# Designing a minibinder against SpoVG

The target is the putative bacterial septation protein SpoVG, or possibly one domain of it. The site in question spans several strands and their neighbouring loops.

Target sequence: MEITKVEIRPMRNEGNLKAFCSVIFDDVFIVHSVKVIQGKEGLFVAMPSREVGKGEFRDIAHPIDNDFRLKLEKMVLERYHEEVKKSEEGEEILTEDITL

The binder has 66 residues and starts as: GPPVEIPEDAEYDLYAVFEDGGYWHAVDFEKITLKELKKIMSGKVDYFEAYMFDEYDDEWKLVKLN

All structures and outcomes here are computed predictions, untested at the bench. Mutations are always in the binder, and each variant is compared with the baseline, the best design so far.

## The binder's loops and third strand

What happens when two loop residues change, A10→V and Y47→E? The variant ranks higher and becomes the baseline. The starting design has no reliable placement on the target, and neither new residue makes a lasting contact, so contacts do not explain the gain.

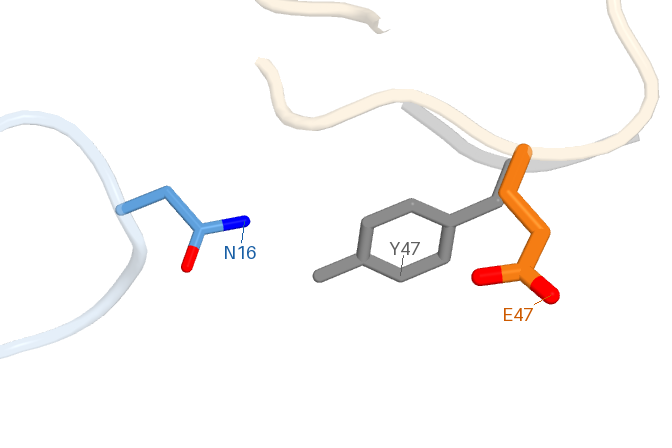
Y47→E near target N16, with the old side chain gray, the new one orange and target residues blue. Throughout, dashed lines are the polar contacts of just the one model drawn; the text counts only contacts that most of the models share.

How does Y51→F, on the third strand, fare? It ranks lower. The tyrosine rests against target M11 and L17 and hydrogen-bonds to the backbone of target N16 and L17. Phenylalanine keeps the ring but lacks the hydroxyl, and the binder's placement becomes uncertain, suggesting that those hydrogen bonds help locate it.

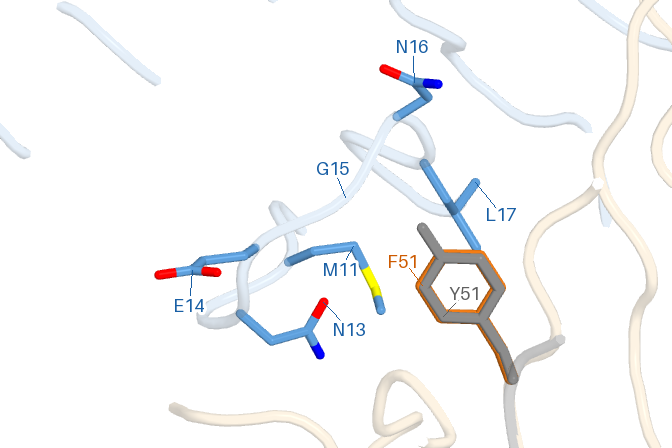
Y51→F beside target M11 and N13 through L17.

What do E5→V and K31→D do? The ranking is essentially unchanged, and the baseline stays. Neither position, one in a loop and one on the second strand, holds a contact with the target before or after, which may be why both tolerate changes of charge.

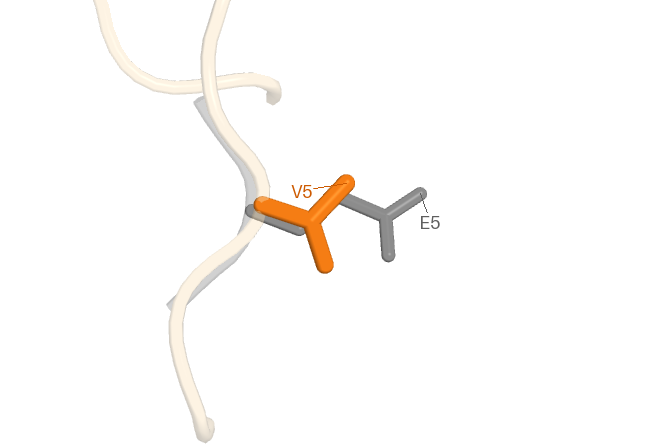
E5→V, with no target residue close enough to draw.

What about combining E49→F, Y51→F and L62→K? The modelled interaction gets much weaker, with no dependable arrangement left. Binder E49 lies against target G15 and N16 and hydrogen-bonds to the latter's backbone, while binder L62 grazes G15. The two phenylalanines offer no side-chain hydrogen bonds to this loop, a plausible cause, though the lysine may contribute.

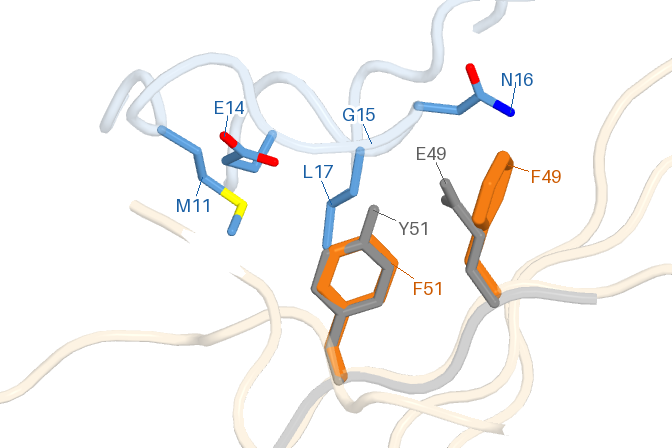
Y51→F and E49→F, laid onto the earlier pose, with target M11 and E14 through L17.

## Around target F57, S49 and K35

How does the first strand respond to F18→L? The mutation is expected to hurt. Binder F18 sits against target F57, and with leucine the complex is no longer modelled with confidence. Leucine is also hydrophobic, so the broad, flat ring is probably what suits this aromatic neighbour.

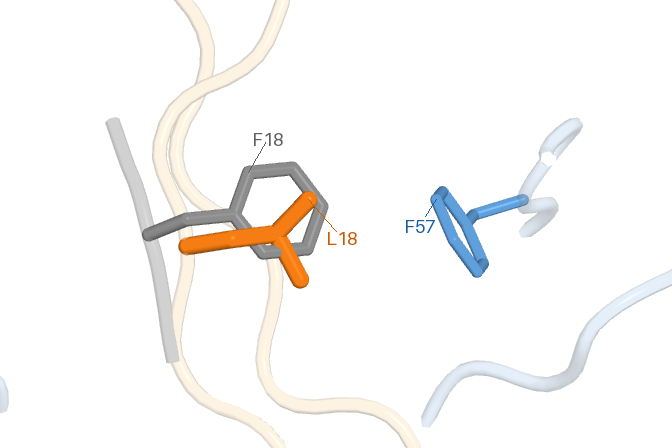
F18→L next to target F57.

What follows from G1→A, V27→I and E49→I? The variant ranks far lower and has no settled position. In the baseline, binder G1 brushes target R12 and E14, and binder V27 nestles against target S49, R50 and F57. Isoleucine might crowd that spot, and at binder position 49 it cannot make the side-chain bond to target N16. These effects cannot be separated.

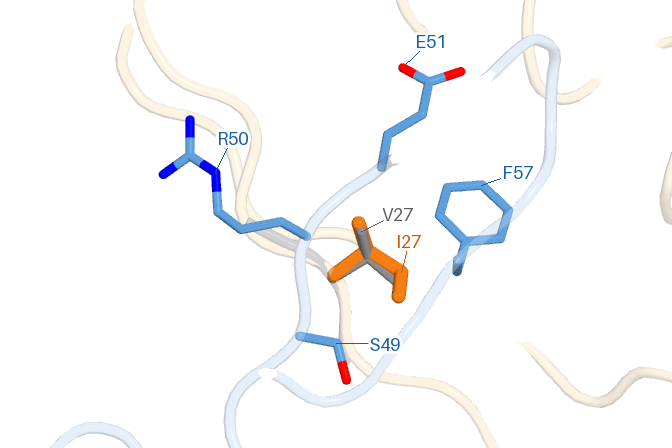
V27→I among target S49, R50, E51 and F57.

And D28→S with L62→K? The modelled interaction gets weaker and the placement uncertain. Binder D28, on the second strand, forms a salt bridge with target K35 and a backbone-to-backbone hydrogen bond with target S49. Serine gives up the charge, while lysine adds one near target G15. Either change could be responsible.

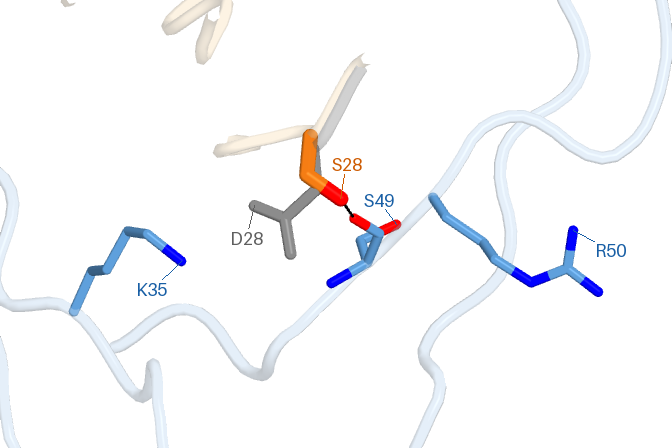
D28→S near target K35, S49 and R50.

## The helix and the outer contacts

Where do M41→E, Y51→R and E59→R lead? They are expected to hurt badly, and no convincing complex emerges. Binder M41, in the helix, lightly contacts target F57, and binder E59 forms a salt bridge with target R12. The variant puts charge by an aromatic ring, replaces the tyrosine facing target L17 and sets arginine against arginine, all potentially costly.

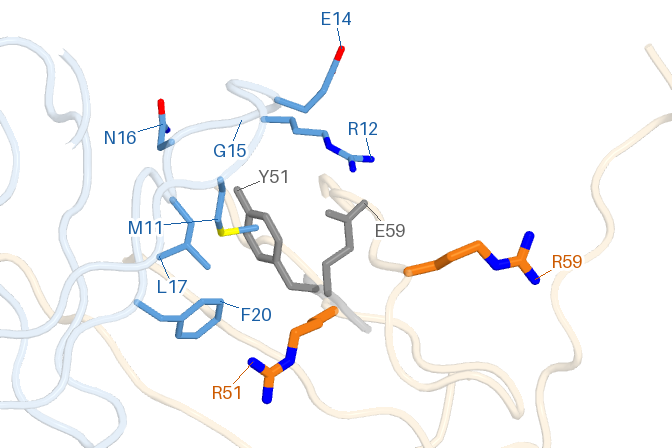
Y51→R and E59→R, laid onto the earlier pose, with target M11, R12, E14 through L17 and F20.

What is the effect of V27→S, I40→S and K44→Q? The ranking falls sharply, and the binder's position is left in doubt. All three original residues reach target F57, though I40 only lightly, and binder K44 also hydrogen-bonds to the backbone of target G55. Smaller, polar serines and a shorter glutamine probably leave that ring less well covered.

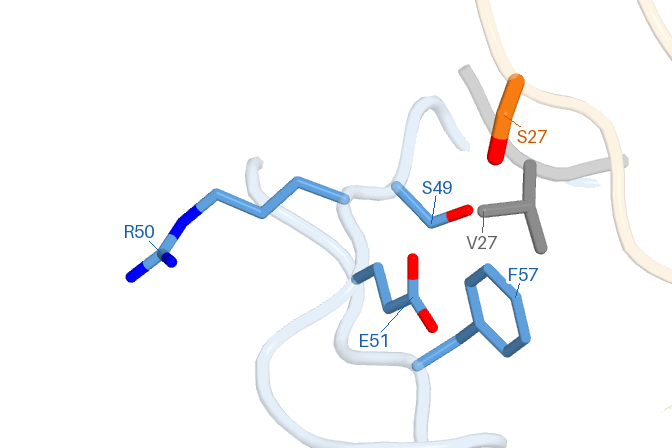
V27→S facing target S49, R50, E51 and F57.

How do the acidic substitutions E49→D and L62→E compare? The modelled interaction gets much weaker, without a reliable pose. Aspartate keeps the charge of binder E49 but is one carbon shorter, so it may not reach the backbone of target N16. The added glutamate near target G15 could also be unfavorable.

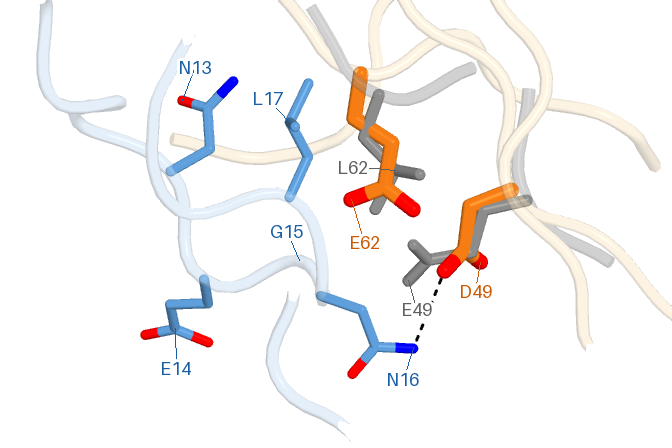
E49→D and L62→E along target N13 through L17.

## The binder's sheet across the target

What does a proline on the second strand, D28→P, do? It ranks far higher and becomes the baseline. Proline only skims target S49 and R50, giving up the salt bridge to target K35 and the backbone bond to S49. Binder A26 now makes a backbone hydrogen bond to S49, while binder V27 loses contact with it and binder D58 loses a backbone bond to target R9. The strand may be settling differently, but these contacts hardly explain so large a gain.

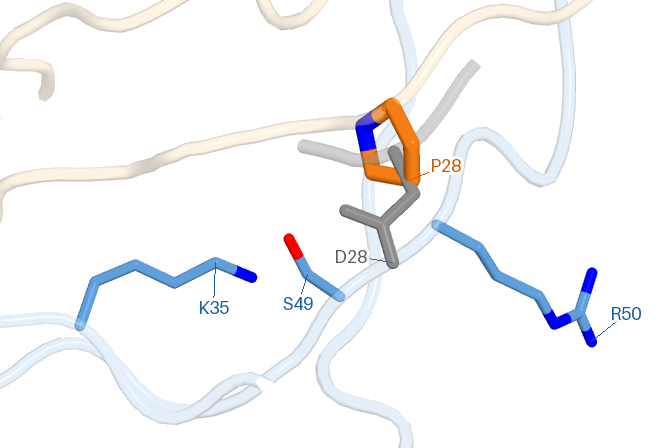
D28→P beside target K35, S49 and R50.

What comes of Y15→V on the first strand? The mutation is expected to hurt considerably. The tyrosine leans on target F20 and K35, whereas valine keeps no consistent contact. In this baseline, the shorter side chain apparently falls short of the target.

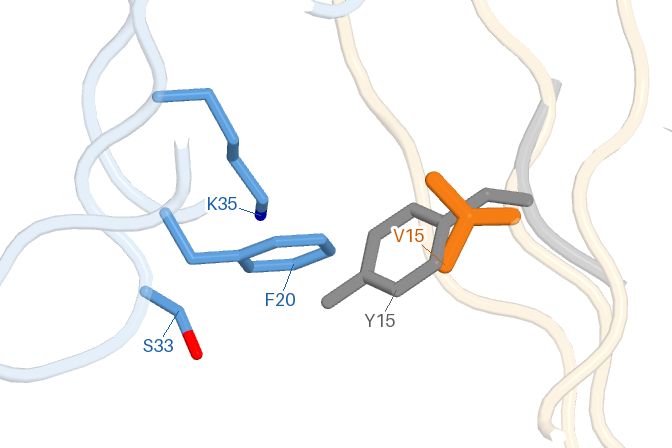
Y15→V opposite target F20, S33 and K35.

How do A26→H, Y51→H and L62→Q turn out? The variant ranks far lower and cannot be placed with confidence. Binder A26 lies against target K35, where histidine may be too bulky. Histidine at binder position 51 has less reach than tyrosine, and glutamine replaces a leucine now resting on target N13. No single cause is isolated.

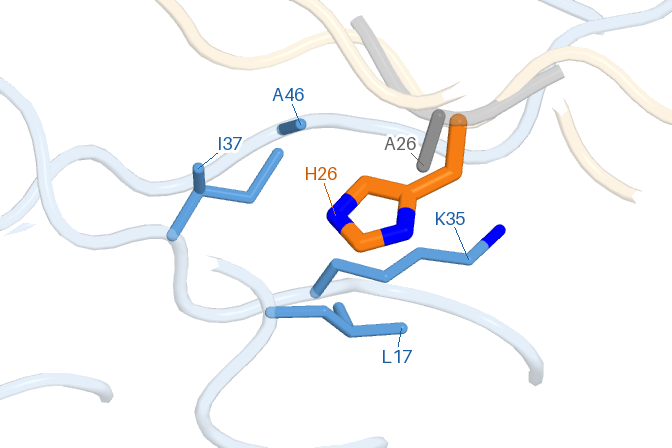
A26→H, laid onto the earlier pose, among target L17, K35, I37 and A46.

What about Y51→M alone? The modelled interaction gets much weaker, and the pose becomes unreliable. Methionine could offer hydrophobic contact to target M11 and L17, but it has neither ring nor hydroxyl. Together with the phenylalanine result, this suggests that the position needs tyrosine's hydrogen bonding as well as its bulk.

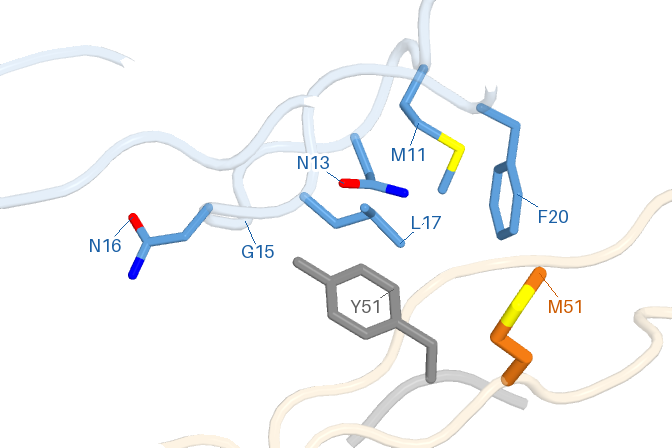
Y51→M, laid onto the earlier pose, with target M11, N13, G15 through L17 and F20.

What happens with Y15→W and L62→S? The pair ranks far lower, with no clear placement. Tryptophan may fit poorly where tyrosine meets target F20 and K35, and serine offers target N13 less surface than leucine does. Either or both could account for the drop.

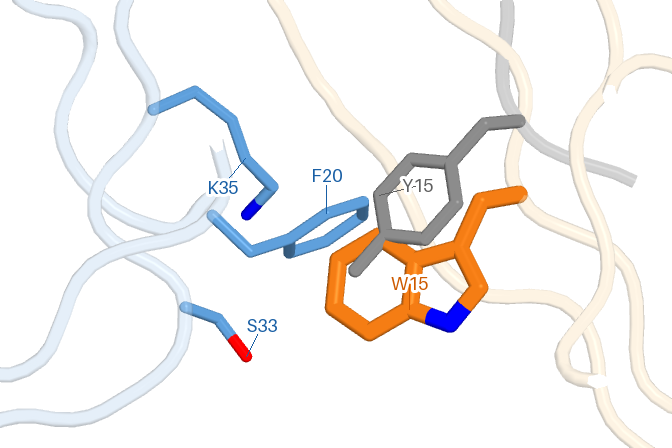
Y15→W near target F20, S33 and K35.

How does the second strand take W24→D and A26→Y? These mutations are expected to hurt severely, and the complex is left ill-defined. Binder W24 covers target I37, G39 and F44, a nonpolar patch poorly suited to a small, charged aspartate. Tyrosine also demands much more room than alanine beside target K35, so lost packing and crowding are both plausible.

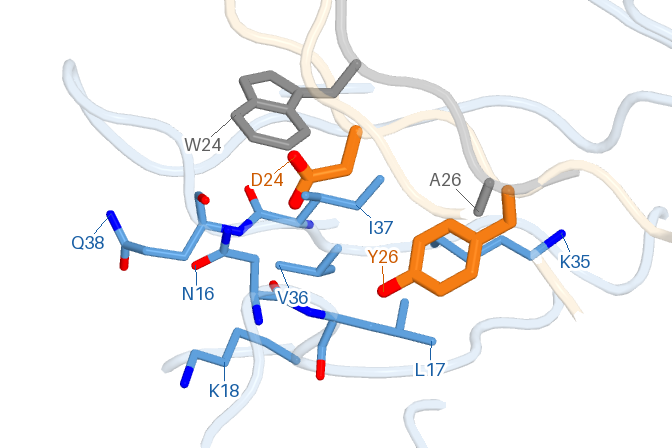
W24→D and A26→Y, laid onto the earlier pose, with target N16 through K18 and K35 through Q38.

What results from Y15→V, P28→D and E36→K together? The modelled interaction gets stronger, and this variant becomes the baseline. Binder D28 regains its salt bridge to target K35 and backbone bond to target S49, and adds a hydrogen bond to target S33. Binder V15 now reaches target F20, while the helix's position 36 has no lasting contact before or after.

Elsewhere, binder A26 loses its bond to target S49, and binder W24, V27 and I40 gain contact with target N16, S49 and E51, respectively. Valine at position 15 hurts alongside proline, so its effect seems to depend on context, perhaps on room for the aspartate. No one mutation can take the credit.

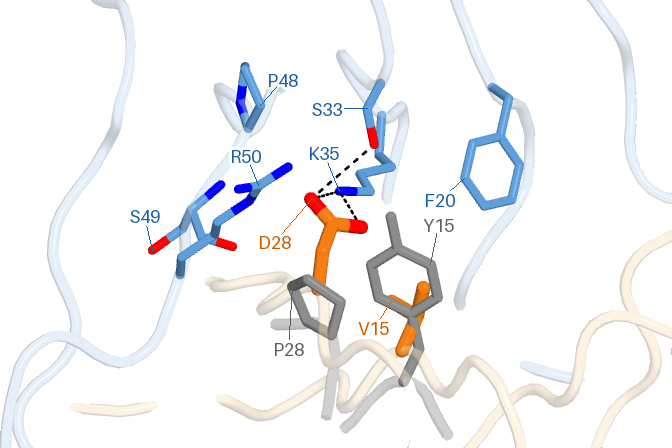
P28→D and Y15→V with target F20, S33, K35 and P48 through R50.

## The whole interface

That variant is the best overall, ranking far higher than the start, with a confidently predicted interface. It carries A10→V, Y15→V, E36→K and Y47→E.

Final sequence: GPPVEIPEDVEYDLVAVFEDGGYWHAVDFEKITLKKLKKIMSGKVDEFEAYMFDEYDDEWKLVKLN

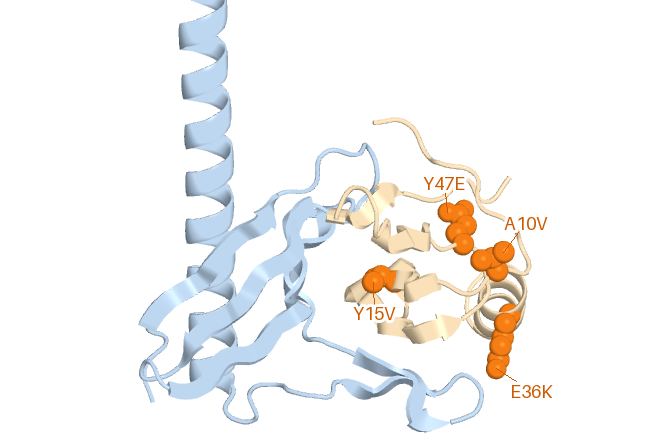
The final complex, with the target pale blue, the binder pale orange and side chains that differ from the start as orange spheres.

At the target loop around N16 and L17, the predictions favor side chains that hydrogen-bond to the backbone. Binder Y51 has the clearest support, since phenylalanine and methionine each rank lower alone. Binder E49 and L62 also appear worth keeping, although they change only in combinations.

Around target F57, they favor an aromatic F18 on the binder, surrounded by its V27, F29, I40, M41 and K44. Binder W24 supplies a large ring for target I37 and F44, and binder A26 seems best kept small.

Near target K35, binder positions 15 and 28 are best judged together: tyrosine with proline ranks well, and valine with aspartate, accompanied by K36, ranks higher still. The predictions discourage removing the hydroxyl at binder position 51, stripping nonpolar cover from the target's aromatic patches, or adding bulk at binder position 26.